# Shaping a nanobody against an AraC family regulator

The starting design is a 115-residue nanobody modelled against strands and loops of its target, an AraC family transcriptional regulator from an unclassified Novosphingobium. All structures and binding changes here are computed, not measured in the lab.

Target: MRFDPELKGEIPAAADSVRGPWKRVVRAVLDLAGPEAQLVRHAETPWASVTFSGARHTIVLGFEGEQAMDAADLFIFALPDHEFTISGRLVADATIRAVDQNMQPSPRVQVEAELLVLDDV

Starting design: QVQLQESGGGLVQAGGSLRLSCAVSGISVSRAFSYWYRQAPGKQRELVAIITKGGKTSYADSAKGRFTISRDNTKNTVYLQMDNLKPEDTAVYYCNALRRFDEYWGQGTQVTVSS

The two are predicted to dock like this:
Amino acid sequence: MRFDPELKGEIPAAADSVRGPWKRVVRAVLDLAGPEAQLVRHAETPWASVTFSGARHTIVLGFEGEQAMDAADLFIFALPDHEFTISGRLVADATIRAVDQNMQPSPRVQVEAELLVLDDV
Amino acid sequence: QVQLQESGGGLVQAGGSLRLSCAVSGISVSRAFSYWYRQAPGKQRELVAIITKGGKTSYADSAKGRFTISRDNTKNTVYLQMDNLKPEDTAVYYCNALRRFDEYWGQGTQVTVSS
Repeated sequence: MRFDPELKGEIPAAADSVRGPWKRVVRAVLDLAGPEAQLVRHAETPWASVTFSGARHTIVLGFEGEQAMDAADLFIFALPDHEFTISGRLVADATIRAVDQNMQPSPRVQVEAELLVLDDV
Repeated sequence: QVQLQESGGGLVQAGGSLRLSCAVSGISVSRAFSYWYRQAPGKQRELVAIITKGGKTSYADSAKGRFTISRDNTKNTVYLQMDNLKPEDTAVYYCNALRRFDEYWGQGTQVTVSS
């Protein structure tokens, strides 16, 4: 397995979003989704309860072309039951929030996932 | 409607054992992140034990080696087995669950450990 941060090499982007702890969460989700998945969007909103602190992560993945459709289906099926191992974080829940599907001119699926990620306890 | 109801608390001598039960309705314990939490009067709340959706467990240092969290998906119940109890374990014990982005609390059960 290659561990090379996707942002190595001074890629111009939203620098704070690409350097924060969220990168481990996004990488773990992409590892589950496989090489056919493309990151479309990531958002992180603080979340806290009496017991825990952490964040709600919204991750939208794109799957394009017939070869990616099986990968999308597998990701949708696997995410809710996947046990993530992310250093310093505990994933308390993962759900599929939305699936947006178009078949013309070629198959394309966007999958919106939501994760509750707690600071380590 | 989600409800968590603890039972099994009571008075026990130091060195003894208790098993707490948390009967859950309205959600499946197999789909929830469940935990036990305790609070003694005048003290901060303390996370005791966690069981993830996948069944992995984690314990506070104060509980390791003495307490065991488990669940029975058929009975939709979470358990806390507490062995070798000490007076310091005296507290109200709460069963809790996270499902999606909502945290659910039981009403608590008193555990009192006498020396």

Numbering is sequential along each chain, not by an antibody scheme. The binder's CDR1 loop lays Phe33 and Tyr35 against target Phe52. CDR2 faces the target's acidic Glu83 and Asp93, while CDR3 reaches target Trp47 and Leu116. Each step mutates the baseline, the best design so far.

## CDR3 against the target's strands

Step 1. Would the R100G variant bind more weakly than the baseline, or more strongly?

Prediction: More strongly, most likely. Binder Arg100 hydrogen-bonds to target Asp93 through its backbone, and glycine keeps that bond. Neighbouring Phe101 gains contact with target Trp47, perhaps because glycine's flexibility lets the loop settle. R100G joins the baseline.

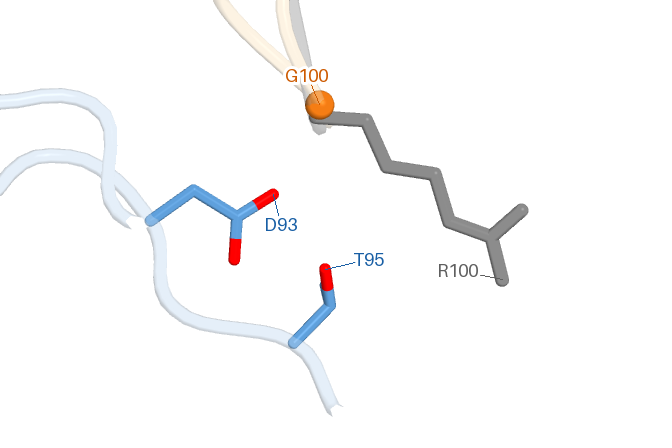
R100G beside target Asp93 and Thr95, with the old side chain gray, the new residue orange and the target's residues blue. Here and below, any dashes link polar atoms that lie close in one sampled model; only those that persist from model to model count as bonds in the text.

Step 2. Is F101Y a mutation we would regret ordering?

Prediction: Probably; binding gets worse. Tyrosine adds a hydrogen bond to target Glu114 but loses phenylalanine's contact with target Leu115 and backbone bond to target Trp47. Binder Gly100 also loses its bond. Accommodating the hydroxyl may shift the loop, and Phe101 stays.

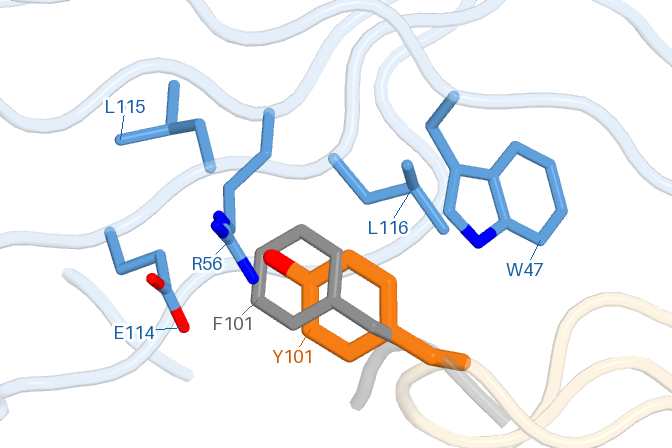
F101Y among target Trp47, Arg56, Glu114, Leu115 and Leu116.

## Around the target's acidic patch

Step 3. Does T52Y leave the nanobody binding its target better or worse than the baseline?

Prediction: Worse. Binder Thr52 hydrogen-bonds to target Glu83, whereas tyrosine rests against target Leu90 instead. The hydrophobic contact apparently does not make up for replacing a small polar partner, so threonine remains.

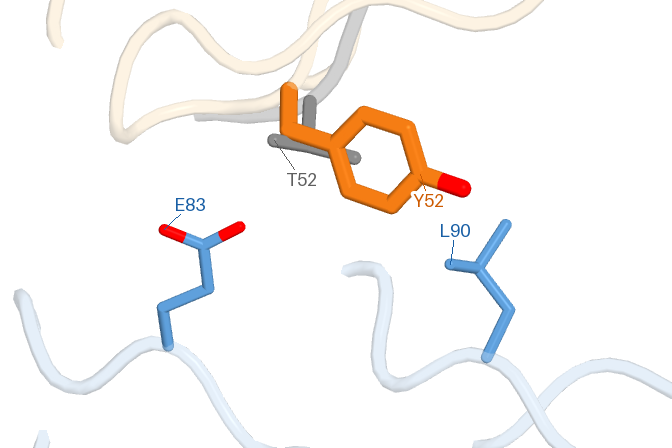
T52Y with target Glu83 and Leu90.

Step 4. Could K53E weaken the interaction?

Prediction: Yes, it likely weakens it greatly. Binder Lys53 forms a salt bridge with target Asp93 and a hydrogen bond to the backbone of target Pro80. Glutamate loses both and puts negative charge near target Asp81 and Asp93, where repulsion probably adds to the cost. Binder Gly100 also lets go of Asp93. Lys53 stays.

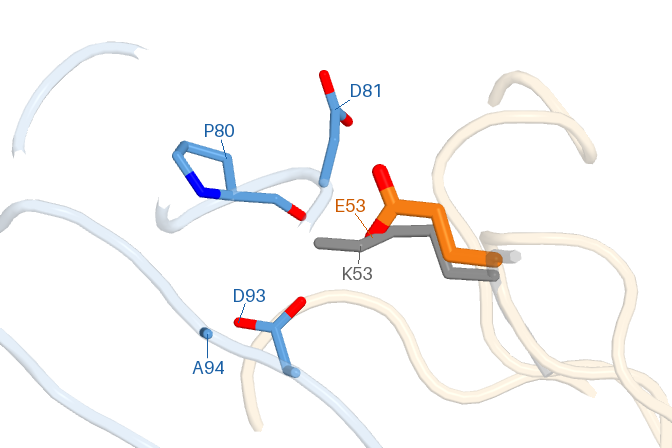
K53E near target Pro80, Asp81, Asp93 and Ala94.

Step 5. Is the nanobody a worse binder after Y35M, K56Y and G100D together?

Prediction: Yes, it binds far worse. In the baseline, binder Tyr35 lies against target Thr51 and Phe52, Lys56 grazes target Glu83, and Gly100 bonds to target Asp93. The variant cannot be placed reliably, so its contacts offer no explanation. Losing a ring or bringing an acid near Asp93 might hurt, but neither is isolated. All three are discarded.

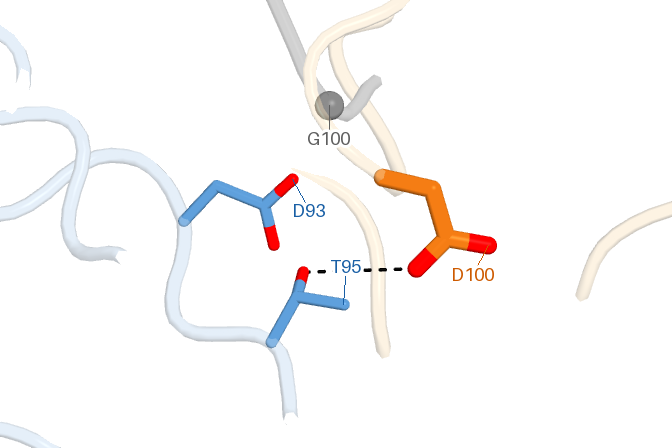
G100D beside target Asp93 and Thr95.

## The tip of CDR3

Step 6. Would the G100A variant bind more weakly or more strongly?

Prediction: More weakly, most likely. Alanine preserves the backbone bond to target Asp93, but binder Phe101 loses its packing and backbone bond with target Trp47. Since arginine also trails glycine, the loop seems to prefer no side chain here. Gly100 stays.

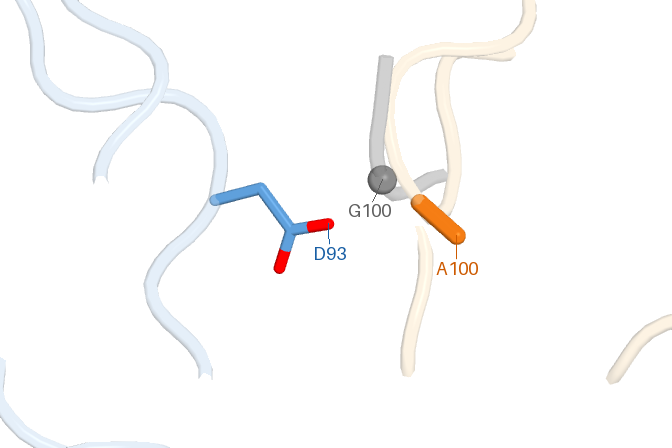
G100A beside target Asp93.

Step 7. Would we regret ordering F101L?

Prediction: Probably; binding declines. Leucine still touches target Arg56 and Leu116 but gives up Trp47, Glu114 and Leu115. Hydrophobic character alone seems insufficient without the broad, flat ring, and the baseline stands.

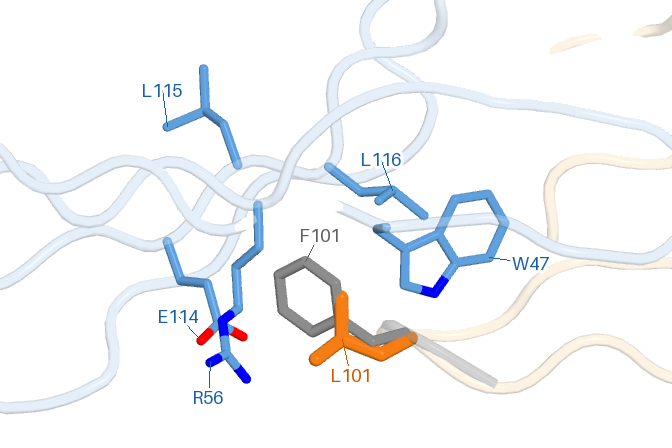
F101L among target Trp47, Arg56, Glu114, Leu115 and Leu116.

Step 8. With F101M, does the nanobody hold the target better or worse than the baseline does?

Prediction: Worse. Methionine keeps the backbone bond to target Trp47 and reaches Arg56, Glu114 and Leu116, but no longer nestles against Trp47 or Leu115. Every replacement tried loses target Leu115, suggesting that phenylalanine fits this surface most fully. Phe101 is retained.

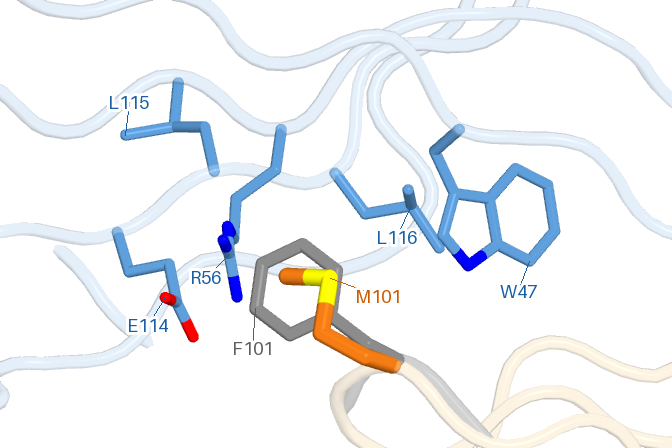
F101M among target Trp47, Arg56, Glu114, Leu115 and Leu116.

## Along the target's loops

Step 9. Could K53M, K56R and E103D together weaken the interaction?

Prediction: Yes, likely by a wide margin. Binder Met53 loses lysine's salt bridge to target Asp93 and only brushes Pro80. The shorter Asp103 holds target Ser49 but drops the bonds to Thr51 and the Val50 backbone. Binder Arg56 gains a salt bridge to target Glu83 and a bond to the Phe84 backbone. The losses appear to dominate, though blame cannot be divided, and none of the three is kept.

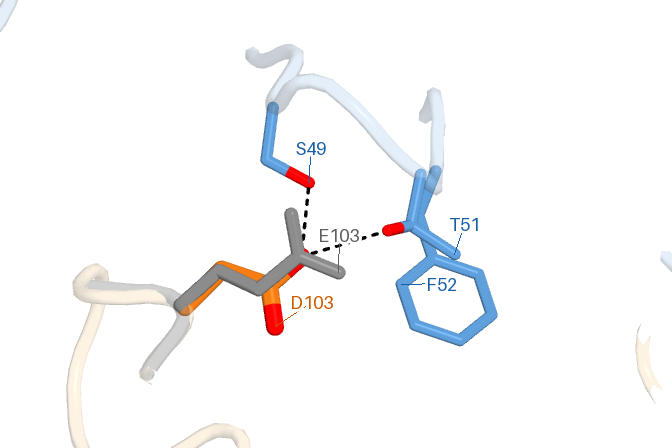
E103D near target Ser49, Thr51 and Phe52, with the old binder laid onto the new pose.

Step 10. Is the nanobody a worse binder after G54P?

Prediction: No, it binds better. Glycine's backbone hydrogen bond to target Glu83 gives way to proline's ring resting on that residue, and binder Lys56 now leans on Glu83 too. Proline restricts the backbone and may hold CDR2 in a suitable shape. G54P enters the baseline.

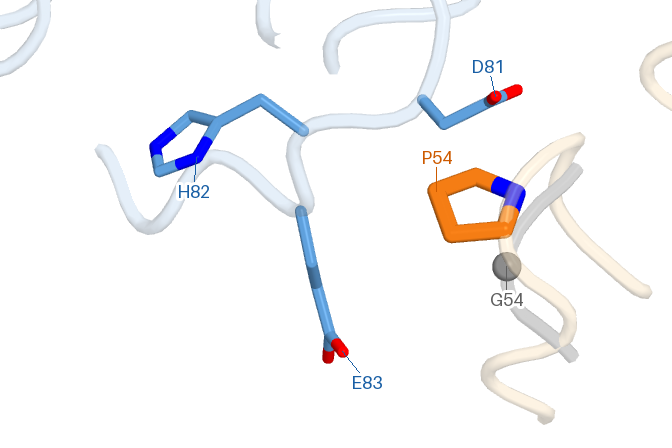
G54P beside target Asp81, His82 and Glu83.

Step 11. Would the K56G variant bind more weakly or more strongly?

Prediction: More strongly, most likely. Lysine's packing against target Glu83 is replaced by a backbone hydrogen bond. Binder Thr52 gains a bond and packing with Glu83, and Pro54 reaches target His82. Removing the long side chain may let the loops draw closer. K56G is carried forward.

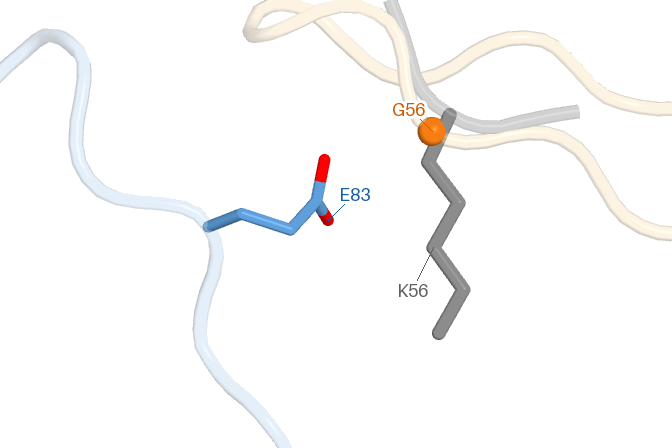
K56G beside target Glu83.

Step 12. Is the combination of F33D, Y35T and P54K one we would regret ordering?

Prediction: Probably; binding gets far worse. Beforehand, binder Phe33 covers target Phe52, Ala92 and Leu118, Tyr35 meets target Thr51 and Phe52, and Pro54 spans target Asp81 to Glu83. Afterwards there is no dependable pose to inspect. Removing two aromatic rings and offering a charge to a hydrophobic surface are plausible causes. The baseline is unchanged.

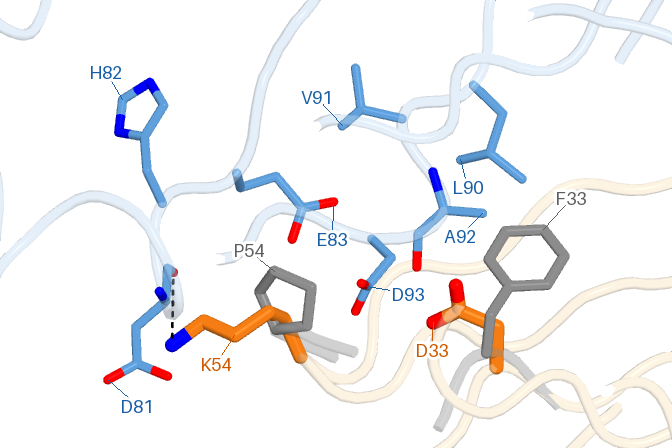
P54K and F33D with target Asp81 to Glu83 and Leu90 to Asp93.

Step 13. Do F33V, T52R and P54N together leave the nanobody binding its target better or worse than the baseline?

Prediction: Much worse. Binder Val33 retains only target Ala92, losing Phe52 and Leu118. Binder Arg52 forms a salt bridge with target Glu83, and Asn54 hydrogen-bonds to it but lacks proline's contacts with Asp81 and His82. The new polar contacts seem not to repay the lost packing, though no single mutation is isolated. All are dropped.

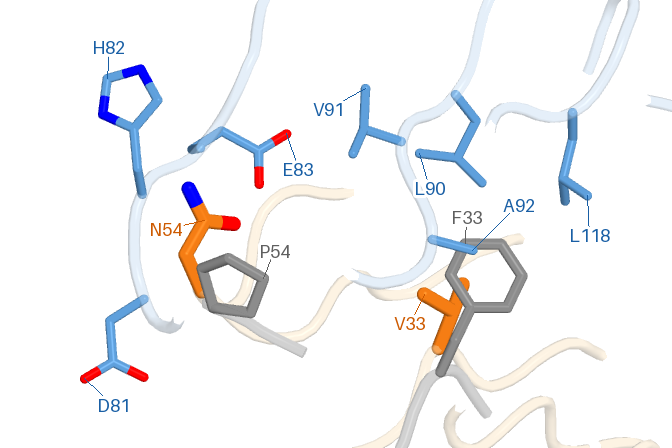
F33V and P54N with target Asp81 to Glu83, Leu90 to Ala92, and Leu118.

Step 14. Could P54G weaken the interaction?

Prediction: Yes, it likely weakens it sharply. Glycine recovers its backbone bond to target Glu83 but forfeits proline's packing. Binder Gly56 loses its bond to Glu83, and Lys53 its bond to the backbone of target Ala94. With glycine now also at position 56, CDR2 may become too flexible. Pro54 stays.

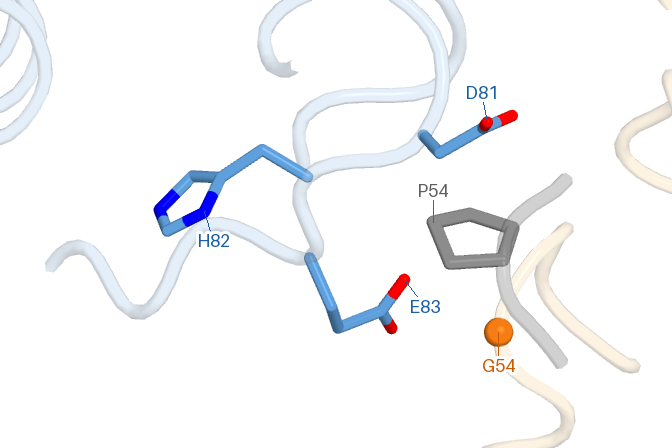
P54G beside target Asp81, His82 and Glu83.

## The target's hydrophobic face

Step 15. Is the nanobody a worse binder after A32L, S58I and R99Y?

Prediction: No, it binds better. Binder Ser58 has no steady partner, whereas Ile58 lies against target Leu90, which binder Phe33 now also touches. Position 32 still makes no lasting contact, and position 99 still only skims target Asp93. Binder Thr52 and Gly56 lose their bonds to target Glu83. Covering Leu90 may explain the gain, but the credit belongs to the set, and all three join the baseline.

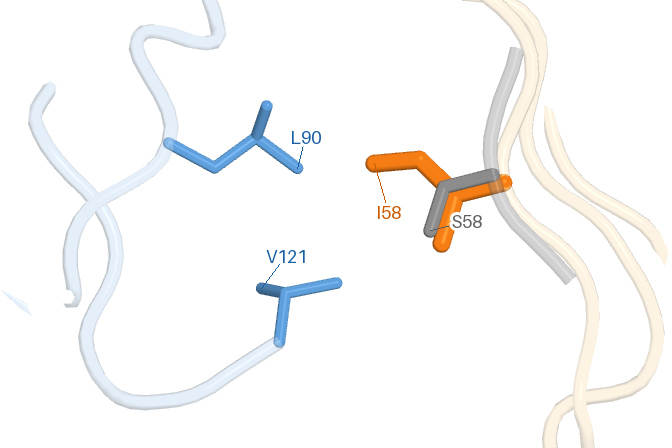
S58I with target Leu90 and Val121.

Step 16. Would the L98M variant bind more weakly or more strongly?

Prediction: More weakly, most likely. Both side chains touch target Trp47, Phe52 and Leu118, so the direct contacts do not explain the drop. Binder Glu103 loses packing with target Ser49 and its bond to the Val50 backbone, hinting at a shift in CDR3. Leu98 remains.

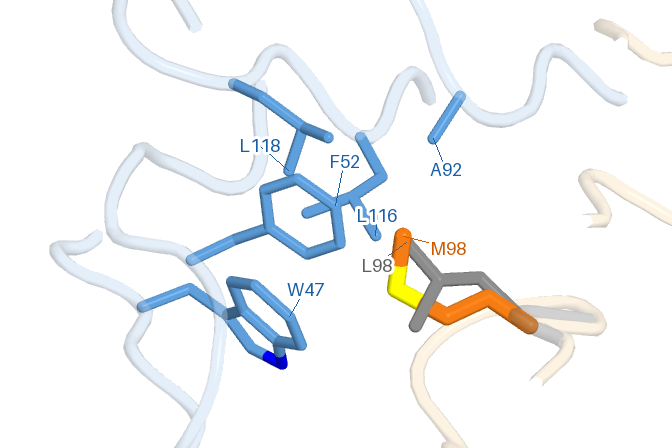
L98M among target Trp47, Phe52, Ala92, Leu116 and Leu118.

Step 17. Would we regret ordering L98Y?

Prediction: Probably; binding gets much worse. Tyrosine keeps target Trp47 and Phe52, leaves Leu118 and hydrogen-bonds to Ser49. Binder Glu103 loses its hold on Ser49, and Phe101 its backbone bond to Trp47. The bulky ring seems to displace its neighbours, and the mutation is dropped.

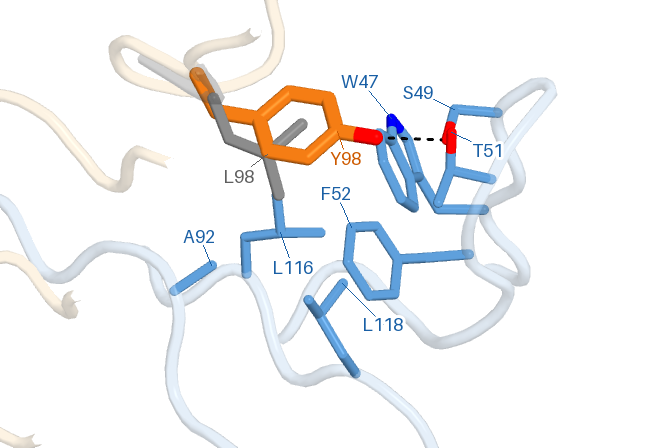
L98Y among target Trp47, Ser49, Phe52 and Leu118.

## The whole interface

The best design comes from step 15 and is predicted to bind far better than the start, with a confidently modelled interface. It carries A32L, G54P, K56G, S58I, R99Y and R100G.

Final design: QVQLQESGGGLVQAGGSLRLSCAVSGISVSRLFSYWYRQAPGKQRELVAIITKPGGTIYADSAKGRFTISRDNTKNTVYLQMDNLKPEDTAVYYCNALYGFDEYWGQGTQVTVSS

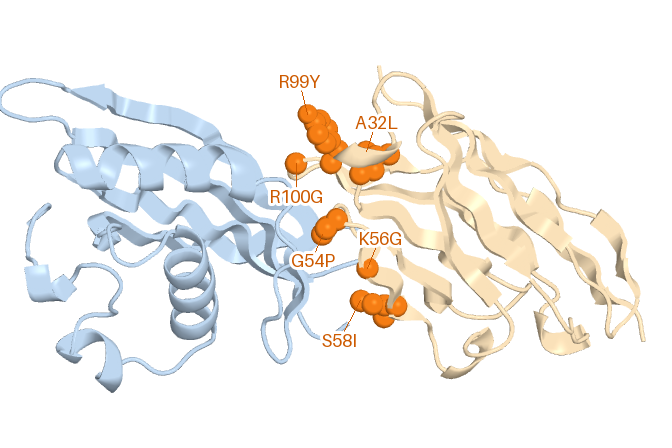
The final complex, with the target pale blue, the binder pale orange and side chains that differ from the start as orange spheres.

The predictions favor closely fitted hydrophobic side chains: binder Phe33, Tyr35 and Leu98 around target Phe52, and Phe101 across target Trp47 and Glu114 to Leu116. Binder Ile58 extends this cover to target Leu90, though the evidence for positions 33, 35 and 58 comes only from combined mutations.

At the acidic patch, they favor a positive binder Lys53 facing target Asp93 and a rigid Pro54 against target Glu83. Glycine suits binder positions 56 and 100, and Glu103 appears to have the reach for target Ser49 to Thr51.

They disfavor negative charge at binder position 53, tyrosine at 52 or 98, and every replacement tried for Phe101. Above all, they argue against gaining a hydrogen bond or salt bridge at the expense of packing that already fits.